# Substitutions in a nanobody directed at a DNA topoisomerase

The surface covered by this nanobody (VHH) lay across strands, loops and a short helical stretch of a DNA topoisomerase. It combined acidic side chains, aromatic and aliphatic groups, and exposed backbone.

Target sequence: MSDYLDRIKKIMELKSRSKALVVMEESLKKGFKYVVRDCDSEYLSFFSLKPKKYMDLGSWGYVNENAQGALPSTVILKNTDITEISWRNKQPIIITEFLKYQKAGLEDELFRVEEQR

Starting nanobody sequence: EVQLLESGGGLVQPGGSLRLSCAASGFTVGGIKMSWVRQAPGKGPEWVSGIRAKSGIPYYAASVKGRFTISRDNSKNTLYLQMNSLRAEDTAVYYCARGFPPNLSPGRDPRGQGTLVTVSS

Backbone model:
């Protein structure tokens, strides 16, 4: 019973990650390049230019939001399963690099879970 | 789609009080940082107050600290700004926004139409 429940939880986590990867790919098409998580946030936030981490405010933001190419942060993603994107990150996550790594790992983990049935 | 709708502004005498509301849709107010930003006629935007997600820790600009209180009601998906001891310099259009925009430009995050607060004797 517990082994079955563990597998279901893992599959649900993998599906949640897969949905996040789709949103991240769509955000790239809109011109976003960076993804971050503010302190205490249930959401991932997206930036087109490299954001700065403001420790006093507990949030990421553009240095100059009026700069050419600074897109409004209209894309947000509610996700608490991608814990490697967190306020502890010293640098914002580059979306293309994250997607490359996560897609490879996701495919390996889905294959492994299905083999163990 | 994210939408924000500000309300509660109006004409008030110095020393008076107003409570602003920001009804949000497309996201959960308690799940992300929220801010109030104001823009006086002919001036640039000024960040007024913010509230952290889950913890609800509030932050205030020095110009309003002690007079304004930010709050939220997650069941109504609504952000509030209680403004007491209003002064003429508080006259502005007030907007809510997701996050804490560090350069306080109203054009970079989704914003509603705003709500006008006029403090005049």
């Amino acid at each position: 019973m517990s082994d079955y429940l563990d597998r279901i939880k893992k599959i649900m986590e993998l599906k949640s990650r897969s949905k996040a990867l789709v949103v991240m790919e769509e955000s790239l098409k809109k011109g976003f390049k960076y993804v971050v998580r503010d302190c205490d946030s249930e959401y991932l936030s997206f930036f087109s230019l490299k954001p700065k981490k403001y420790m006093d405010l507990g949030s990421w933001g553009y240095v100059n939001e009026n700069a050419q190419g600074a897109l409004p942060s209209t894309v947000i993603l509610k996700n608490t399963d991608i814990t490697e994107i967190s306020w502890r990150n010293k640098q914002p996550i580059i979306i293309t690099e994250f997607l490359k790594y996560q897609k490879a790992g996701l495919e390996d983990e889905l294959f492994r879970v299905e083999e163990q049935r | 789609e994210v939408q924000l709708l500000e309300s509660g502004g109006g004409l008030v005498q110095p020393g008076g009080s107003l409570r602003l509301s920001c009804a949000a849709s497309g996201f959960t107010v308690g799940g992300i940082k929220m801010s109030w930003v104001r823009q006086a006629p002919g001036k640039g935007p000024e960040w007024v107050s913010g509230i952290r997600a889950k913890s609800g820790i509030p932050y205030y600009a020095a110009s309003v600290k002690g007079r304004f209180t930010i709050s939220r009601d997650n069941s109504k998906n609504t952000l509030y700004l209680q403004m007491n001891s209003l002064r003429a310099e508080d006259t502005a259009v007030y907007y809510c926004a997701r996050g804490f925009p560090p350069n306080l430009s109203p054009g970079r995050d989704p914003r509603g139409q705003g709500t006008l607060v006029t403090v005049s004797s």

All structures and binding outcomes here were computed, not measured. Residues are numbered sequentially along each chain, not by an antibody scheme, and belong to the binder unless assigned to the target. Each step compared a variant with the incumbent, the best design so far. The starting design could not be placed reliably on the target, so the contacts of its binding loops, CDR1 to CDR3, were unknown.

## Step 1: R52F/L104G

R52 in CDR2 and L104 in CDR3 had no established partners. If R52F/L104G went ahead, the incumbent was predicted to be roughly matched, so it stayed. F52 rested against target D40 and G104 made no lasting contact, apparently to no net advantage.

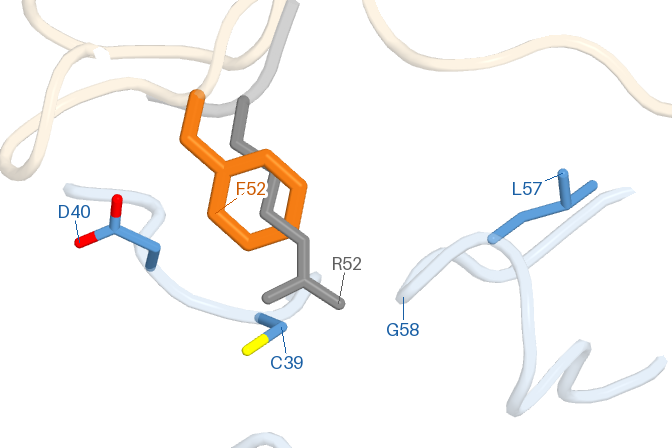
R52F near target C39, D40, L57 and G58, with the old side chain gray, the new one orange and target residues blue. Only one of the repeated predictions is pictured each time, with dashes for its possible hydrogen bonds; some don't hold up in repeat predictions, and the text doesn't count them.

## Step 2: F27M/R108Y

F27 lay in CDR1 and R108 in CDR3, both with unknown contacts. The predicted consequence of F27M/R108Y for complex formation was negligible, and it was set aside. M27 grazed target Y43 and Y108 brushed target S73 and T74, probably too lightly to matter.

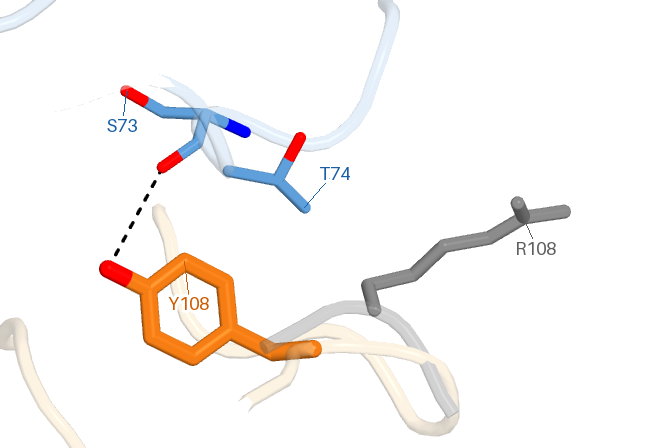
R108Y near target S73 and T74, with the old binder overlaid on the new pose.

## Step 3: R52N/P102S

R52N/P102S removed a positive charge from CDR2 and a proline from CDR3. Modelled binding worsened, and the pair was dropped. The variant had no dependable placement, so contacts could not explain the loss.

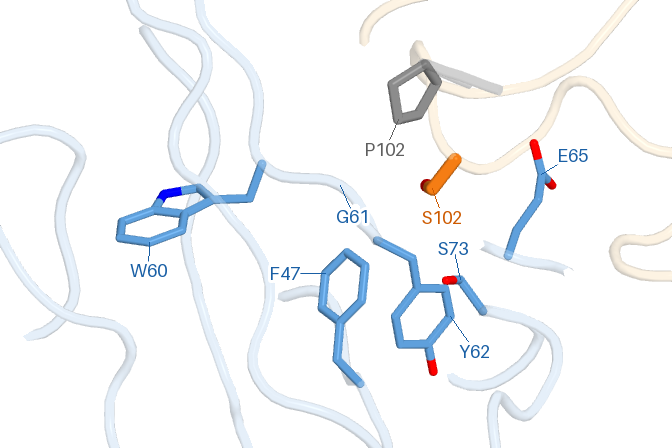
P102S near target F47, W60, G61 and Y62, with the binders overlaid.

## Step 4: L104H

L104H put a polar ring in place of a CDR3 leucine with no known partner. The incumbent was expected to be about equalled and was kept. Like glycine before it, H104 found no steady contact, suggesting that this position contributed little.

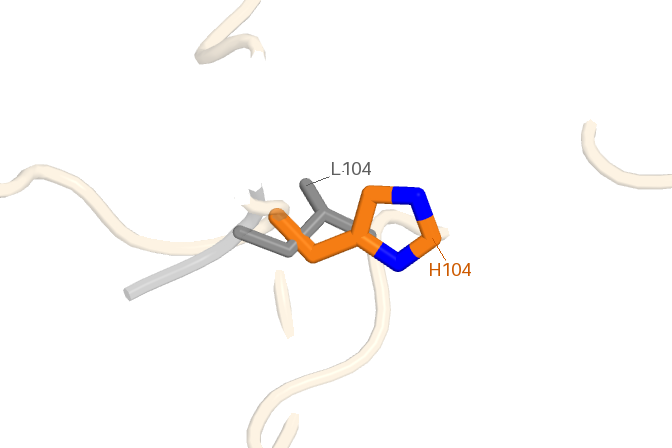
L104H in overlay, with no target residue close enough to draw.

## Step 5: A53Y/R108T

A53Y/R108T enlarged a CDR2 side chain and shortened one in CDR3. The computed effect on complex formation was a loss, and neither was kept. Without a trustworthy pose, the cause remained open.

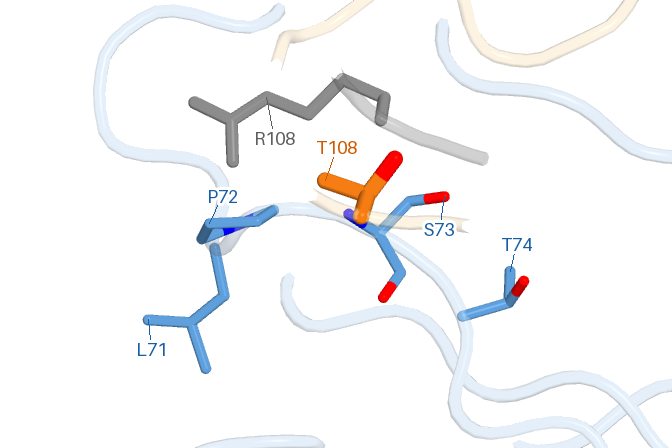
R108T near target L71, P72, S73 and T74, with the binders overlaid.

## Step 6: R52E/S105D

R52E/S105D reversed a charge in CDR2 and added an acid to CDR3. Predicted binding declined, leaving the incumbent in place. No contacts could be assigned, although repulsion from the acidic target surface was plausible.

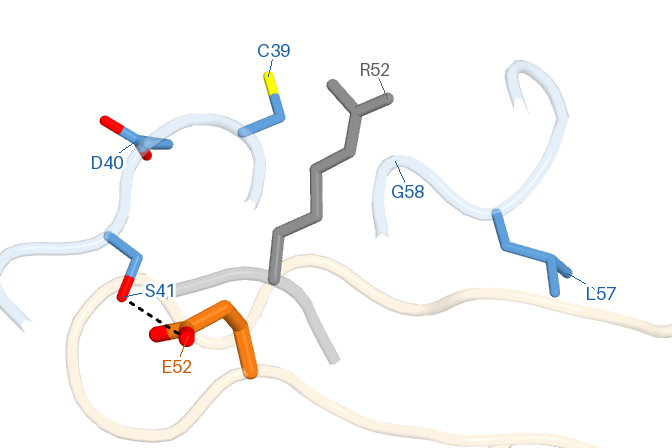
R52E near target C39, D40, S41, L57 and G58.

## Step 7: G31N

G31N gave a side chain to a CDR1 glycine whose contacts were unknown. If it went ahead, the incumbent was predicted to remain the better binder. The pose stayed uncertain, but the loop may have needed glycine's small size or backbone freedom.

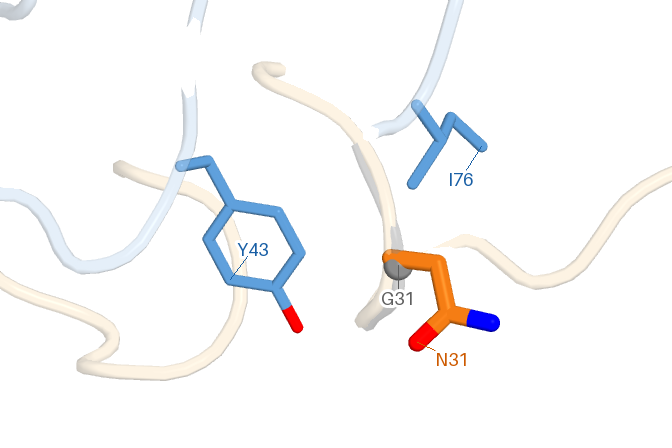
G31N near target Y43 and I76, with the binders overlaid.

## Step 8: G31N/R108H

Here G31N was joined by R108H in CDR3. The modelled consequence for the complex was a loss, and the pair was rejected. No reliable pose emerged, and G31N alone could have accounted for the decline.

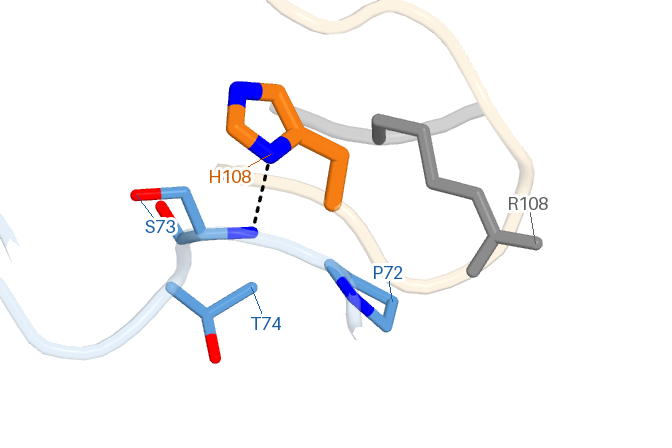
R108H near target P72, S73 and T74, with the binders overlaid.

## Step 9: S105D

S105D alone replaced a CDR3 serine with no assigned partner. Predicted binding held, and the incumbent stayed. Placement remained uncertain, but the result pointed to R52E as the likelier liability in step 6.

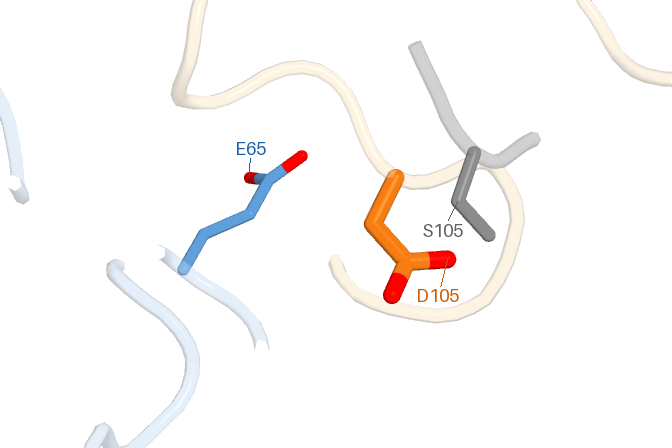
S105D near target E65, with the binders overlaid.

## Step 10: G31M/N103H

G31M/N103H introduced larger residues into CDR1 and CDR3. The incumbent was expected to bind better and was retained. The variant's contacts were unresolved; a preference for glycine at 31 fitted, but N103H could also have contributed.

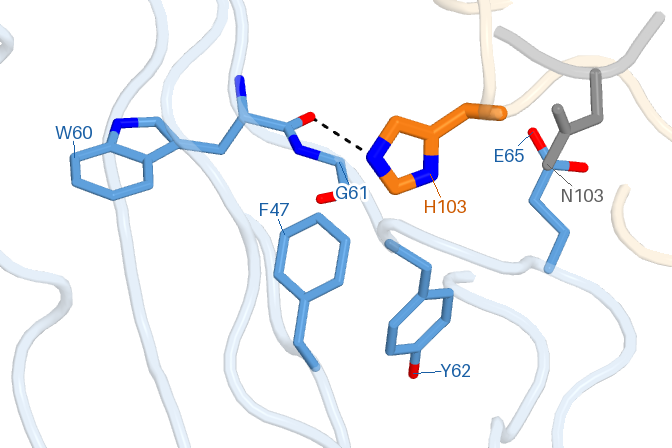
N103H near target F47, W60, Y62 and E65, with the binders overlaid.

## Step 11: G31N/P110Y

G31N/P110Y replaced a CDR1 glycine and a CDR3 proline, both residues that influence loop shape. Complex formation was predicted to suffer, so neither was adopted. With no credible pose and G31N again present, the effect of P110Y was unclear.

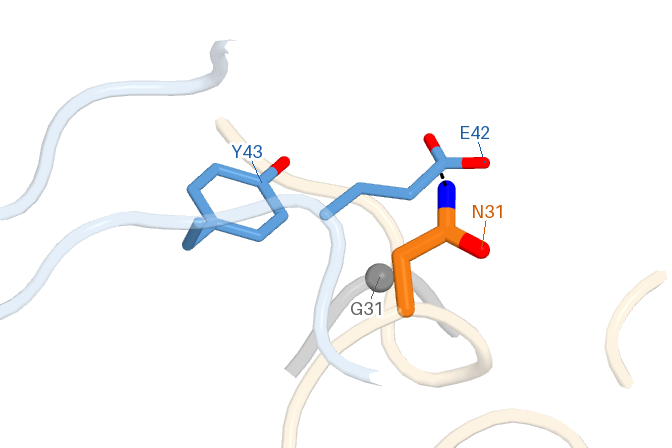
G31N near target E42 and Y43.

## Step 12: K33H

K33H exchanged a flexible CDR1 lysine, its partners unknown, for a compact ring. Predicted binding improved, and this variant became the incumbent.

H33 lay against target D38 and hydrogen-bonded to the backbone of target G58. Histidine can pack and hydrogen-bond through one rigid group, which probably helped the nanobody settle into a defined position.

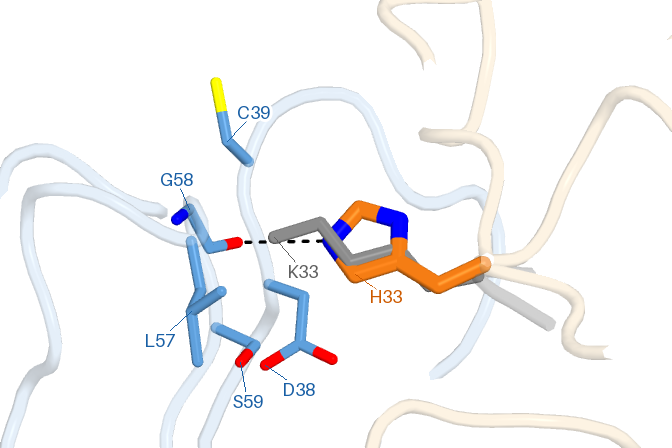
K33H near target D38, C39, L57, G58 and S59.

## Step 13: I32V/N103H

In the new incumbent, I32 packed against target Y43 and I76, while N103 touched target F47 and hydrogen-bonded to the backbone of target W60. If I32V/N103H went ahead, the incumbent was predicted to be the better binder by far.

The defined pose was lost. Disturbing two contacting loops at once may have been responsible, but their shares could not be separated.

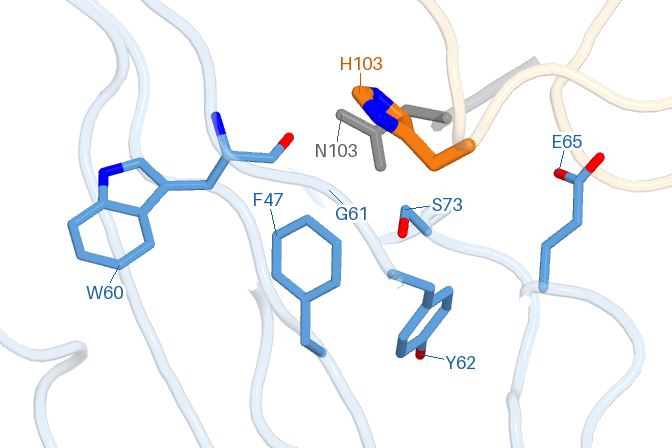
N103H near target F47, W60, G61 and Y62.

## Step 14: T28D/I32V

T28 in CDR1 hydrogen-bonded to target K78 and, through its own backbone, to target Y43. I32 lay against target Y43 and I76. The predicted consequence of T28D/I32V was a loss, and the incumbent stood.

D28 kept the backbone bond and formed a salt bridge with target K78, but approached the like charge of target E42. V32 retained target Y43 and lost I76. Elsewhere, R98 gained contact with target I76, and S105 with target E65. Valine, one carbon smaller than isoleucine, may have filled the site poorly, though neither substitution was tested alone.

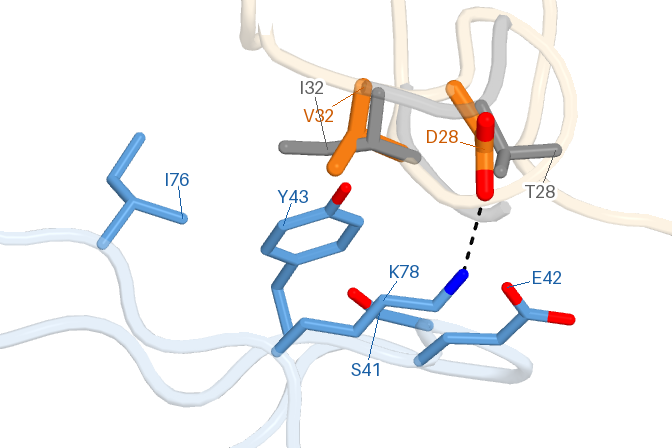
T28D/I32V near target E42, Y43, I76 and K78.

## Step 15: R52W

R52 hydrogen-bonded to the backbone of target D56. With R52W, modelled binding worsened, so arginine stayed. The nanobody could no longer be placed reliably. The bulky indole probably could not reproduce arginine's reach to the backbone; the smaller phenylalanine had been tolerated, but alongside L104G in an earlier design.

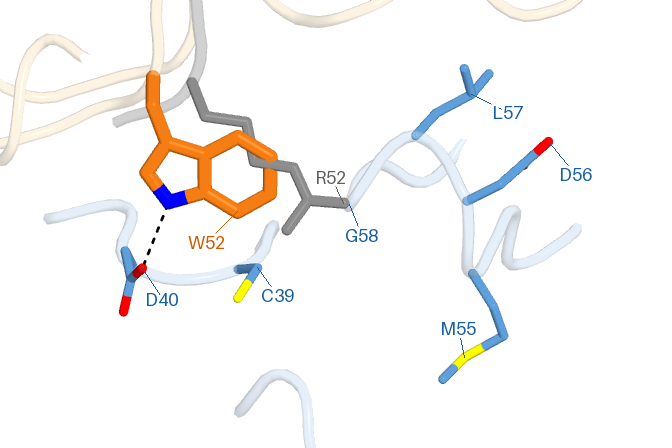
R52W near target D40, M55, D56 and L57.

## Step 16: G31S/I32T

G31 shared a backbone-to-backbone hydrogen bond with target E42, and I32 contacted target Y43 and I76. Against G31S/I32T, the incumbent was expected to be much the stronger binder and was kept.

No dependable pose remained. Both substitutions were suspects, since serine restricts the backbone more than glycine, and threonine is smaller and more polar than isoleucine.

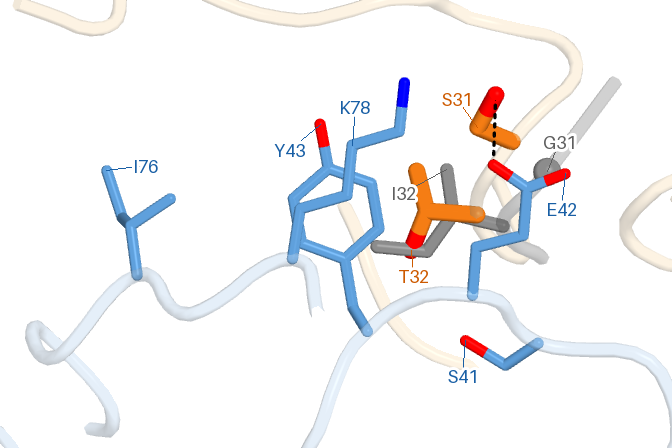
G31S/I32T near target S41, E42, Y43 and I76.

## Step 17: T28D/P102I

T28 hydrogen-bonded to target Y43 and K78, while P102 rested on target Y54 and G61. The computed consequence of T28D/P102I for complex formation was a gain, and both joined K33H in the incumbent.

D28 again kept the backbone bond to target Y43 and formed a salt bridge with target K78, despite nearby target E42. I102 preserved proline's contacts and added target Y62. R98 gained contact with target I76, while S105 lost a hydrogen bond to target E65. Charge pairing, broader packing or both could have helped. The result also made I32V the likelier cause of the loss in step 14.

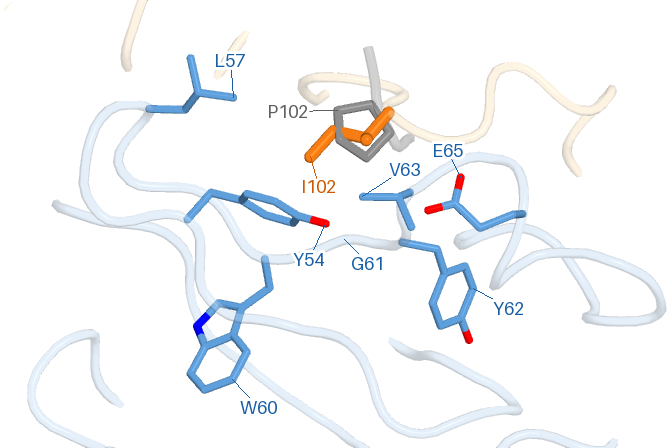
P102I near target Y54, L57, G61 and Y62.

## Step 18: I102N/R108H

I102 touched target Y54, G61 and Y62, and R108 lay on target T74. Under I102N/R108H, predicted binding held about level, and the incumbent stayed.

N102 retained only target G61, while H108 packed against target P72. Either the changes offset each other, or isoleucine's wider packing mattered less than it appeared to.

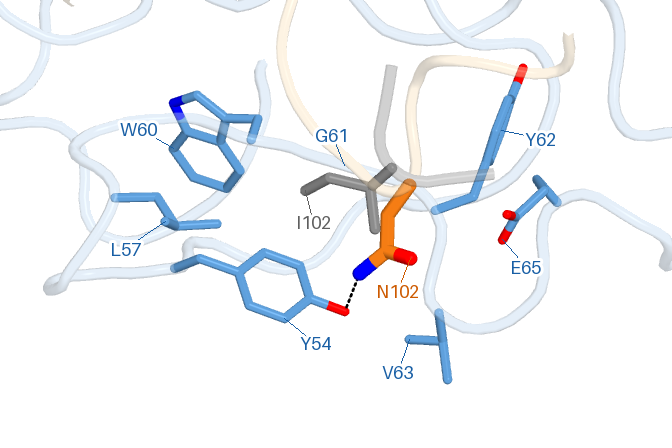
I102N near target Y54, L57, G61 and Y62.

## Step 19: N103Y/R108F

In this incumbent, N103 only grazed target Y62, and R108 contacted target T74. If N103Y/R108F went ahead, the incumbent was predicted to be outperformed by a wide margin, so both were adopted.

Y103 packed against target Y54 and N64, whereas F108 merely brushed target P72. H33 gained contact with target S59, and P106 with target Y62 and A70. The tyrosine ring may have seated CDR3 more fully, but neither substitution was isolated, and replacing arginine could also have helped.

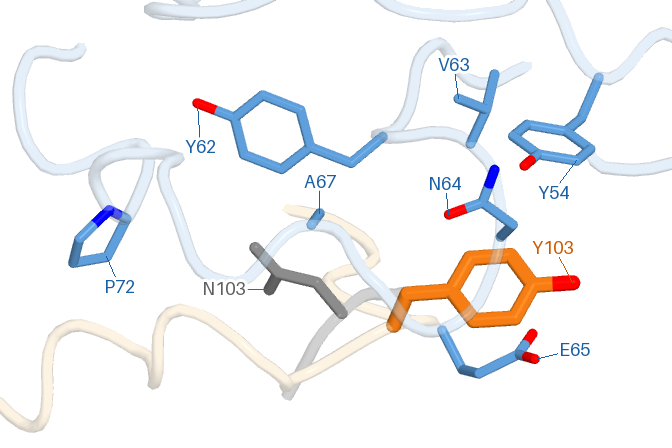
N103Y near target Y54, Y62, N64 and A67.

## The final design and what the target favored

The best design carried T28D/K33H/P102I/N103Y/R108F. It was predicted to bind far better than the start, with a confidently modelled interface.

Final sequence: EVQLLESGGGLVQPGGSLRLSCAASGFDVGGIHMSWVRQAPGKGPEWVSGIRAKSGIPYYAASVKGRFTISRDNSKNTLYLQMNSLRAEDTAVYYCARGFPIYLSPGFDPRGQGTLVTVSS

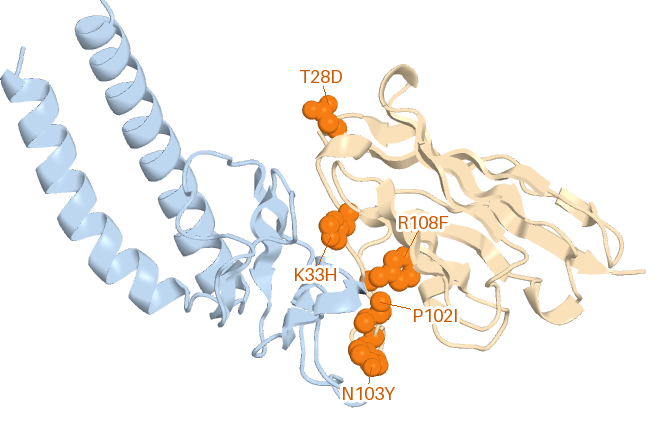
The final complex, with the target pale blue, the binder pale orange and side chains that differ from the start as orange spheres.

In CDR1, the predictions favored glycine at 31, bonded to the backbone of target E42, and isoleucine at 32 against target Y43 and I76, with F27 also resting on target Y43. Histidine at 33, meeting target D38, G58 and S59, was the only substitution to give a predicted gain when tried alone. Aspartate at 28 paired with target K78, though its separate value was unknown.

In CDR2, they favored arginine at 52, a long hydrogen-bond donor that finally reached the backbone of target L57. K54 contacted target D40 and E42, and Y59 contacted target D56 and L57, but neither was varied.

In CDR3, they favored largely aromatic and nonpolar packing: F100 on target L57 and S59, I102 on target Y54 and L57, Y103 on target Y54 and N64, and P106 on target Y62, A67, A70 and P72. The need for isoleucine at 102 was uncertain, position 104 appeared tolerant, and F108 made little direct contact.

The predictions argued against adding a side chain at 31, placing a smaller or more polar one at 32, and using tryptophan or probably an acid at 52, although the evidence at 32 came entirely from paired substitutions.